A nanobody against a zinc-binding protein from Methanomicrobiaceae

An aspartate sat in a loop of the target, just ahead of a strand, with arginines from the starting nanobody converging on its negative charge. The target was a zinc-binding protein from Methanomicrobiaceae, and the site also took in its acidic N-terminal tail and nearby helices. The structures and binding effects described here, however plausible, were computed and not measured.

Target sequence: MTDDESPVVLVTCSGISNTGKCTTRAAVQLRQRNPDLIDYHIAASGEGSMAVLEGLDPGSLRVIVIDGCEDFCGRKKAEQCGLVPAGHVVATDCGVVKSGMDEPKFADIEALCRAVKTKMHR

Starting binder: QVQLVESGGGSAQPGGSLRLSCAVSGSSVSTNPMGWFRQAPGKQRELVARIGASGRRTNYADSVKGRFTISRDNGWNTVYLQSNSLKPEDSAVYYCNVVVYRDGTPLAEPYWGQGTQVTVSS

Predicted starting complex, target first:
Amino acid sequence: MTDDESPVVLVTCSGISNTGKCTTRAAVQLRQRNPDLIDYHIAASGEGSMAVLEGLDPGSLRVIVIDGCEDFCGRKKAEQCGLVPAGHVVATDCGVVKSGMDEPKFADIEALCRAVKTKMHR
Amino acid sequence: QVQLVESGGGSAQPGGSLRLSCAVSGSSVSTNPMGWFRQAPGKQRELVARIGASGRRTNYADSVKGRFTISRDNGWNTVYLQSNSLKPEDSAVYYCNVVVYRDGTPLAEPYWGQGTQVTVSS
């Protein structure tokens, strides 16, 4: 009969740059490894984003935004959709270096995942 | 390929109970939250209850808290909604839902069952 913590939604930039790809890879990995902590994932650059949340009250969601860089595409998308971020992580603040459209390094994906998990505990 | 089949609907007296079931076939949904939604005539579809992938995290609409319980079986292929202390305002078509993600991508597709009618006499 208990109602648990708010559903957790990751909102990612998910652009084509290495930092944007890193946000996608981190969110996928986080969801796969932490099914009890992460409920939904929406990409700012992707299709079908709001259908995922149909019937859910935006104010009832815990939103963590994961951006690749200071363009803040993920944060902007969340705000446009009426979602209020509870946390915001930027890959370039976590040591990920912009390198064009390269595939992200595994170490960078792991660093971003750790930063996101830290935000989820707050 | 994913199919959701609801069952357990029907008529009830005020104060009565019904147990709704949703069987999922055609894909593994072990990492996906699932939910029950309802739609009364002239109203928007609304969340009734959702359950996380492992069955440990649940959320309820305020209107059903304390009366309805969502659960899922050990194999994650069936989700239940135990609906106690039924009221006439609970009358609606009840739908089961899951959101399925393509591996390695943020692309997601929601799947809905056909619905099962719950009618609580006034």

Numbering runs sequentially along each chain, not by an antibody scheme. The aspartate was target Asp39, paired with Arg50 and Arg57 of the binder's second antigen-binding loop, CDR2. CDR1 lay beside it, CDR3 covered the target's strand and helices, and the framework met target Glu54 to Leu56. Each step applied swaps to the baseline, the best binder so far.

In step 1, Ser54Leu and Tyr101Val lowered predicted affinity relative to the starting design. In CDR2, serine had hydrogen-bonded to target Asp36, whereas leucine only rested against it. In CDR3, valine still touched target Arg31 but lacked tyrosine's packing against target His41 and its hydrogen bond to that residue's backbone. Either loss could have mattered.

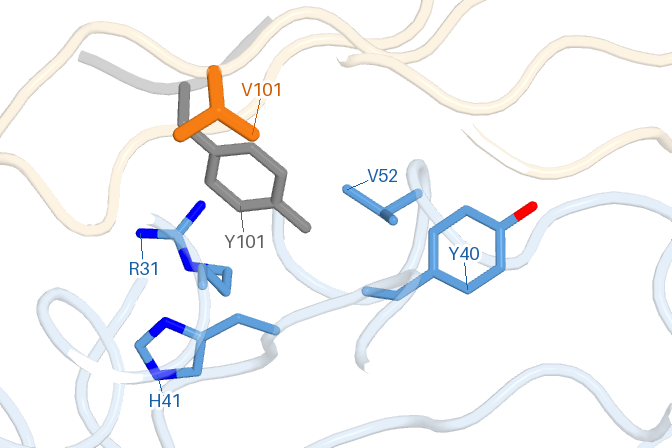
Tyr101Val, with the old side chain gray, the new one orange, and target Arg31, Tyr40, His41 and Val52 blue. The close-ups each come from a single predicted structure, whose polar contacts are dashed; the text counts only contacts that most of the models share.

In step 2, the predicted outcome of Pro33Arg and Asn59Lys was a large loss. The CDR1 proline had lain against target Asp39 and Tyr40, while the CDR2 asparagine had bonded to the backbone of target Glu5 and touched Pro7. The variant could not be placed reliably, so its contacts were unknown. Adding positive charge near an acidic surface was evidently not enough.

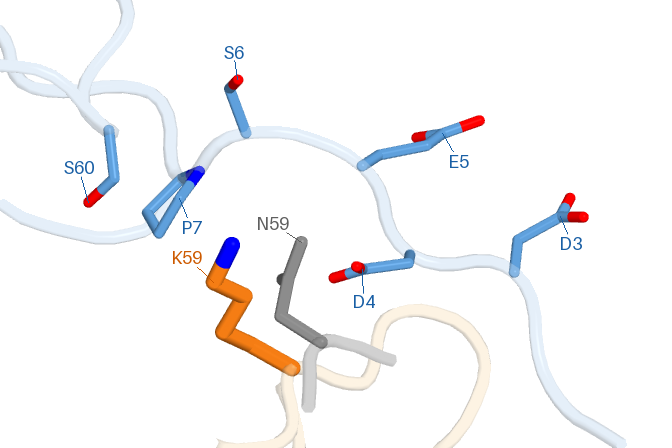
Asn59Lys beside the target's tail, from Asp3 to Pro7.

The binder bearing Ala53Ile and Thr58Lys, in step 3, was predicted to perform much like the baseline and was not kept. Both swaps lay in CDR2. Isoleucine leaned on target Pro35 as alanine had, and lysine, like threonine, only grazed the target's tail, making no salt bridge.

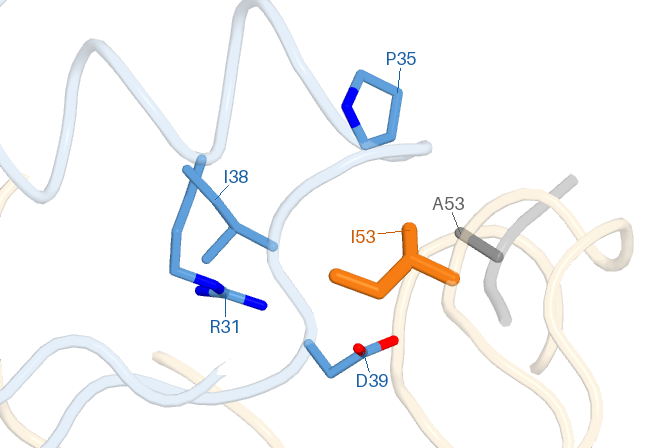
Ala53Ile with target Arg31, Pro35, Ile38 and Asp39.

In step 4, the Pro33Ala and Arg57Ser form was modelled to bind worse than the baseline. Alanine kept contact with target Tyr40 but lost Asp39. Arginine had formed a salt bridge with Asp39 and bonded to the backbones of target Ser6 and Asp36, linking tail and loop. The short, neutral serine merely touched target Pro7, and the binder shifted, plausibly for want of that link.

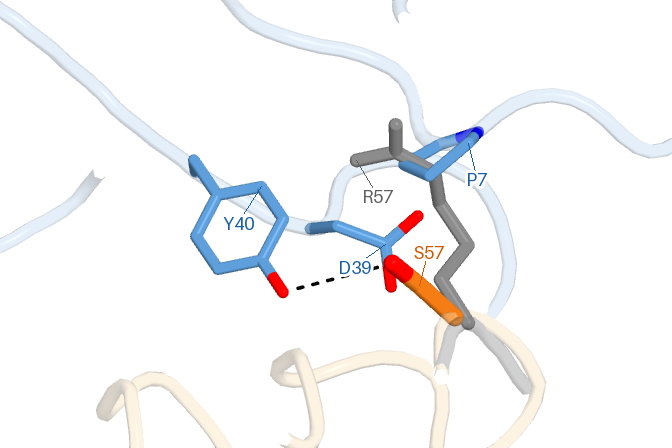
Arg57Ser with target Pro7, Asp39 and Tyr40, the old binder laid onto the new pose.

Step 5 combined Arg50Tyr, Arg56Lys, Arg57Asn and Val99Ile, and predicted affinity fell sharply. No dependable complex emerged. Binder Arg56 had paired with target Asp36, and Val99 in CDR3 had touched target Val52, but their replacements were chemically similar. The likelier cause was the removal of both positive partners of target Asp39.

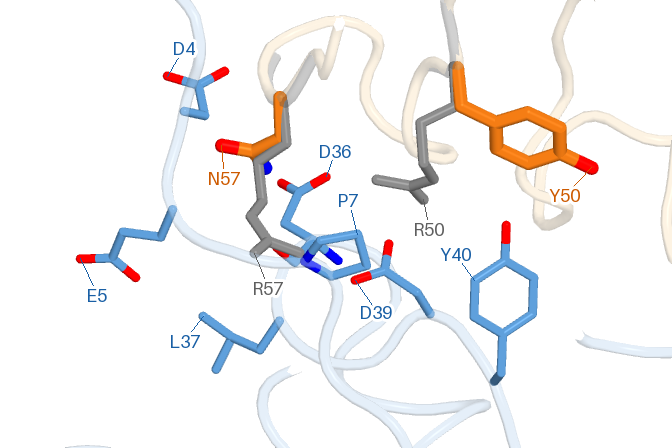
Arg57Asn and Arg50Tyr near target Glu5, Pro7, Asp36 and Asp39, the variant laid onto the earlier design's pose.

In step 6, Pro33Lys with Ser54Tyr brought a loss in computed binding. Lysine bonded to the backbones of target Pro35 and Ile38 but gave up proline's packing against target Tyr40. Tyrosine rested on Pro35 in place of serine's hydrogen bond to target Asp36. The new contacts apparently did not repay those surrendered.

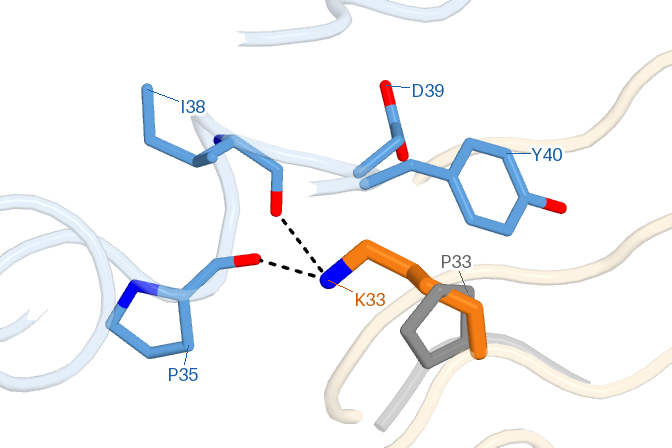
Pro33Lys with target Pro35, Ile38, Asp39 and Tyr40.

The binder carrying Thr58Arg and Leu107Asp, in step 7, outperformed the baseline in prediction and replaced it. Where threonine had only brushed the tail, arginine made a salt bridge and backbone hydrogen bonds with target Asp4. Neighbouring binder Arg57 also gained a salt bridge to target Glu5. Position 107 in CDR3 had no steady contact before or after, so the acidic tail was the likelier source of the gain, though neither swap was tested alone.

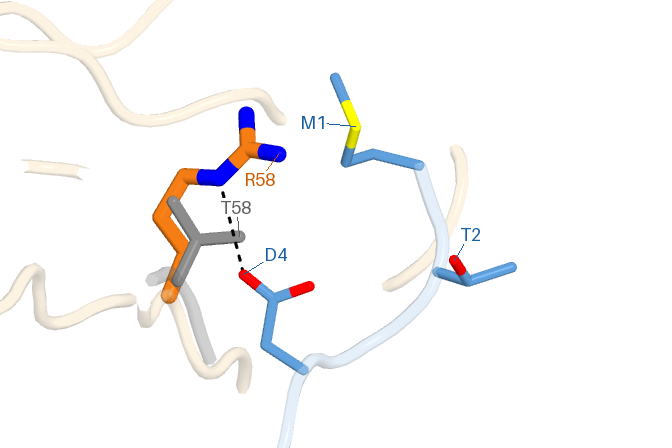
Thr58Arg with target Met1, Thr2 and Asp4.

In step 8, the Ala53Arg and Ser54Ala form was computed to be about on a par with the new baseline and was set aside. Arginine added hydrogen bonds to the backbones of target Arg31 and Ile38, and the new alanine settled against target Pro35 and Asp36. However, the arginine sat near the like charge of Arg31, and binder Arg57 lost its salt bridge to target Asp39. Gains and costs may have cancelled.

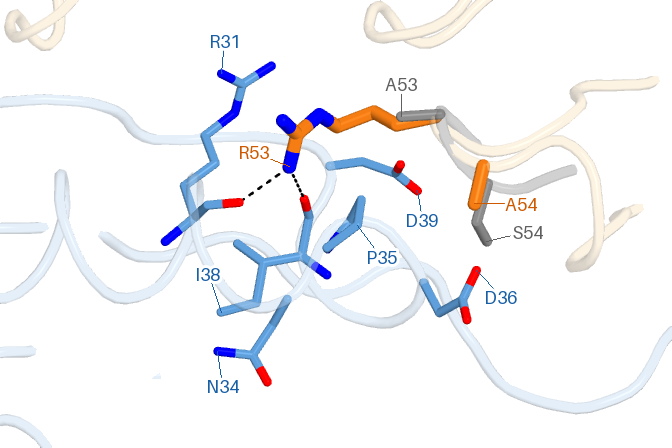
Ala53Arg and Ser54Ala with target Arg31, Pro35, Asp36, Ile38 and Asp39.

Step 9 introduced Arg58His and Gly104Ala, and predicted affinity decreased. Histidine, usually uncharged, touched target Asp3 and made a backbone bond with Glu5, but lacked arginine's salt bridge to target Asp4. Framework Tyr60 and Lys65 of the binder also let go of Asp3. Position 104 in CDR3 hardly met the target in either form, which again pointed to the tail.

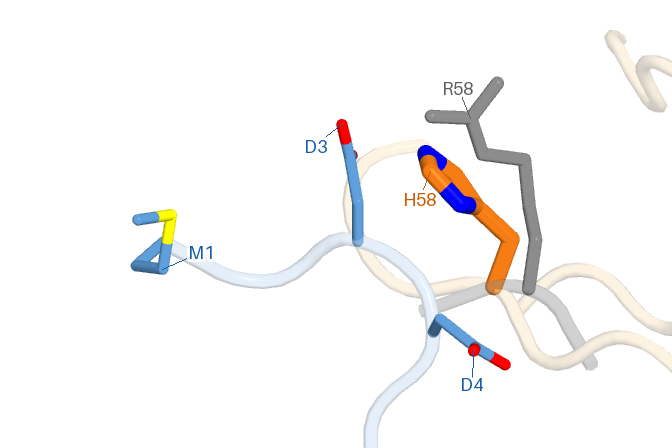
Arg58His with target Met1, Asp3 and Asp4.

In step 10, the predicted outcome of Ser54Gly and Gly104Asp was an improvement, and both were carried forward. Serine by then only skimmed target Pro35 and Asp36, whereas glycine bonded backbone to backbone with Pro35. Having no side chain, it may have let CDR2 approach more closely. The new aspartate made no lasting contact, and binder Arg58 lost its bonds to target Asp4, so the contacts explained the gain only partly.

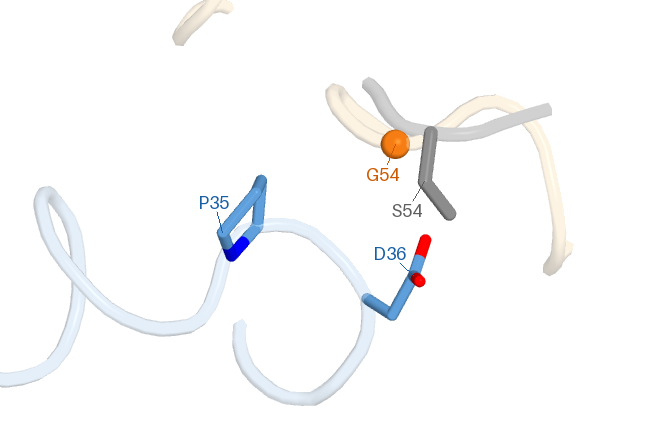
Ser54Gly with target Pro35 and Asp36.

The binder bearing Arg57Tyr and Asp103Tyr, in step 11, was predicted to fall far short of the baseline. Tyrosine at 57 could hydrogen-bond to target Asp39 but could not replace arginine's salt bridges to that residue and Glu5. The binder moved, and its Arg50 lost Asp39 too. Position 103 in CDR3 stayed at the margin, near target Gln32, making the missing arginine the stronger suspect.

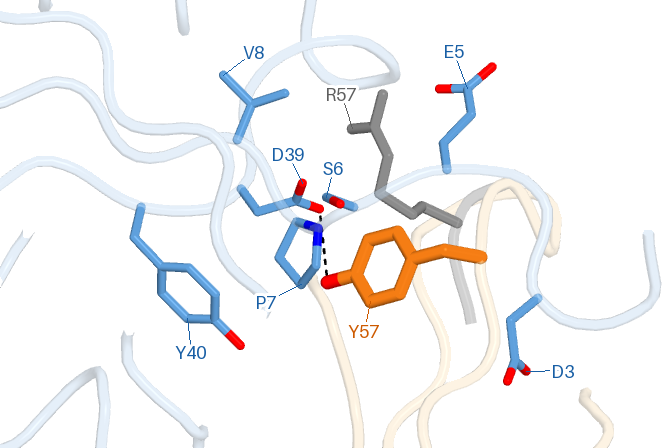
Arg57Tyr with target Glu5, Ser6, Pro7 and Asp39.

In step 12, the Arg56Gly and Asp103Tyr form was expected to bind worse than the baseline. Glycine lost most of arginine's packing against target Asp36, while tyrosine this time lay against target Gln32. The lost packing or a more flexible CDR2 could have been responsible. So could the tyrosine, which had also been part of the previous step's loss.

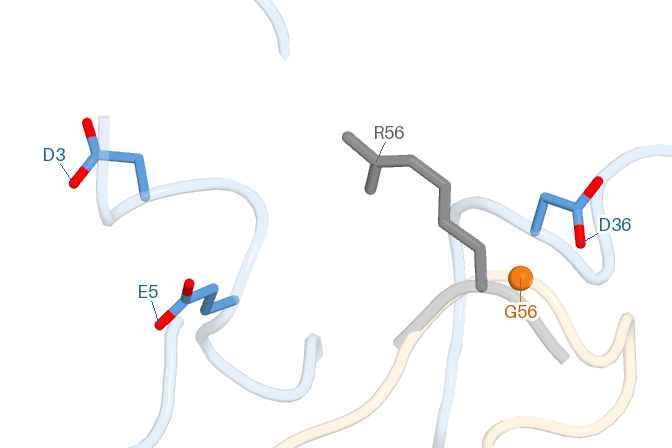
Arg56Gly with target Asp3, Glu5 and Asp36.

Step 13 made Arg57Val, Asn59Tyr, Tyr101Glu and Asp103Leu, and computed affinity dropped steeply. The variant found no trustworthy position on the target. The binder's Asp103 had been peripheral, but the other swaps removed side chains that had bonded to target Glu5, Ser6, Asp39 and His41. Disturbing the hold on tail, loop and strand together was probably too much.

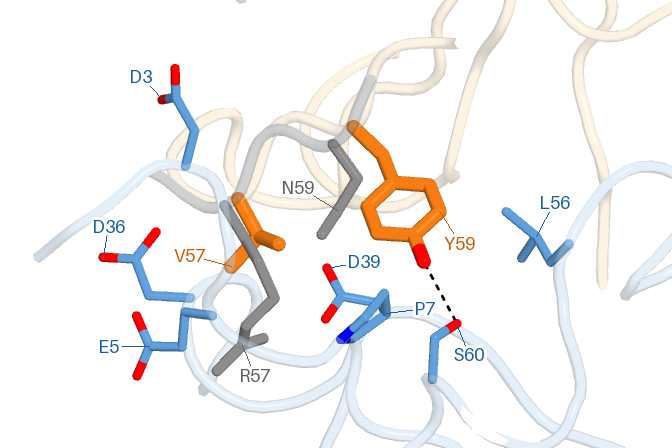
Arg57Val and Asn59Tyr with target Glu5, Pro7, Asp36 and Asp39.

In step 14, Arg56Leu and Val99Pro left predicted binding essentially unchanged, and the baseline stood. Leucine lay against target Asp36 as arginine had, and proline took over valine's contact with target Val52. This suggested that, at this stage, binder position 56 could do its packing without a charge.

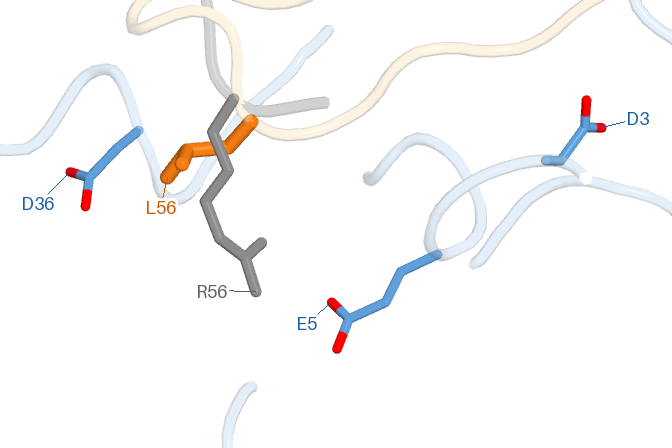
Arg56Leu with target Asp3, Glu5 and Asp36.

The binder carrying Asn32Phe, Ala53Pro, Gly55Arg and Val99Ile, in step 15, was predicted to outperform the baseline and took its place. Proline kept alanine's contact with target Pro35 and added Asp39, perhaps also stiffening CDR2. Isoleucine met target Ala51 instead of Val52. Phenylalanine in CDR1 only grazed target Arg31, and arginine, like the glycine before it, scarcely reached target Asp36. Elsewhere, binder Tyr60 and Lys65 regained target Asp3, and binder Asp107 met target Glu47. No single swap could be given the credit.

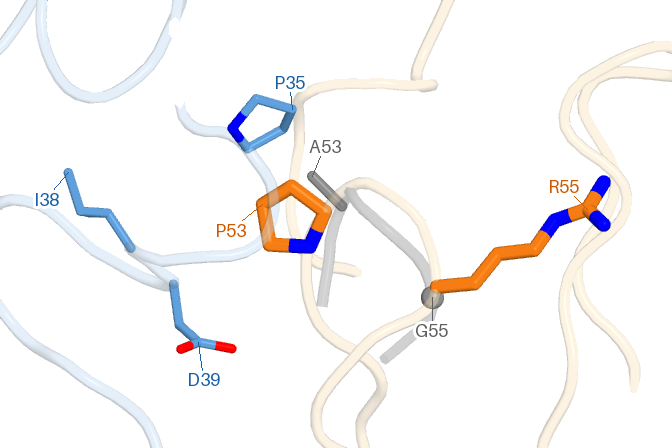
Ala53Pro and Gly55Arg with target Pro35, Ile38 and Asp39.

In step 16, the form with Arg50Tyr, Arg57Asn, Asn59Met and Ala108Arg was modelled to bind far worse than the baseline. Tyrosine and asparagine offered target Asp39 neutral hydrogen bonds in place of salt bridges. Methionine lost the bond to the backbone of target Glu5, and the new CDR3 arginine lost alanine's backbone bond with target Glu47 and its fit against Gly48. The binder shifted, consistent with Asp39 needing charged partners, although the other swaps may have contributed.

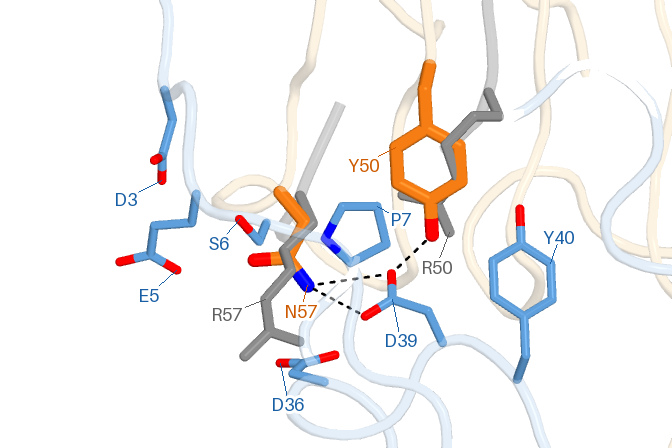
Arg57Asn and Arg50Tyr with target Glu5, Pro7, Asp39 and Tyr40.

The best design was therefore that of step 15, predicted to bind far better than the start and modelled with a confident interface. It carried Asn32Phe, Ala53Pro, Ser54Gly, Gly55Arg, Thr58Arg, Val99Ile, Gly104Asp and Leu107Asp.

Final binder: QVQLVESGGGSAQPGGSLRLSCAVSGSSVSTFPMGWFRQAPGKQRELVARIGPGRRRRNYADSVKGRFTISRDNGWNTVYLQSNSLKPEDSAVYYCNVIVYRDDTPDAEPYWGQGTQVTVSS

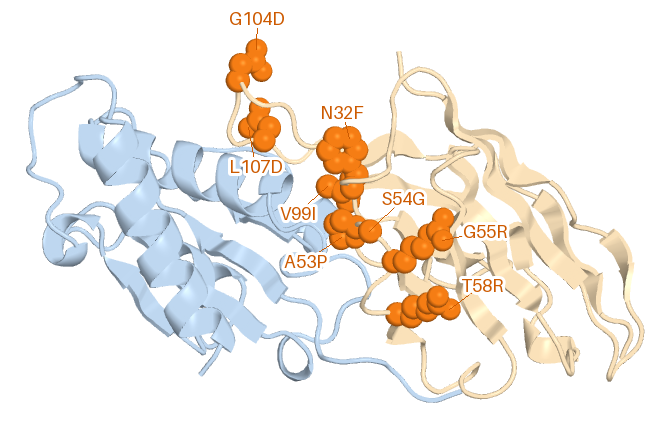
The whole final complex, with the target pale blue, the binder pale orange and the side chains that differ from the start as orange spheres.

Because swaps always came in groups, the lessons for single positions remained inferences. Above all, the predictions favored arginines at binder positions 50 and 57, facing target Asp39, with Arg57 also reaching target Glu5 and the nearby backbone. Every variant lacking Arg57 fared worse and either moved or could not be placed. Along the target's acidic tail they favored binder Arg58 and the hydrogen-bonding amide of Asn59, supported by framework Tyr60 and Lys65. Against the target's loop from Pro35 to Asp39 they favored compact binder residues, Pro53 and Gly54, and a side chain at 56 large enough to pack. On the target's strand they favored keeping binder Pro33 and the aromatic, hydrogen-bonding Tyr101, while a nonpolar residue at binder position 99 suited the helix holding target Ala51 and Val52.

The predictions argued against neutral replacements for binder Arg50 and Arg57, bulky residues at 54, and replacing Pro33, Asn59 or Tyr101. Nor did they reward positive charge everywhere on this acidic site: designs that added it at binder positions 33 or 59 fared worse.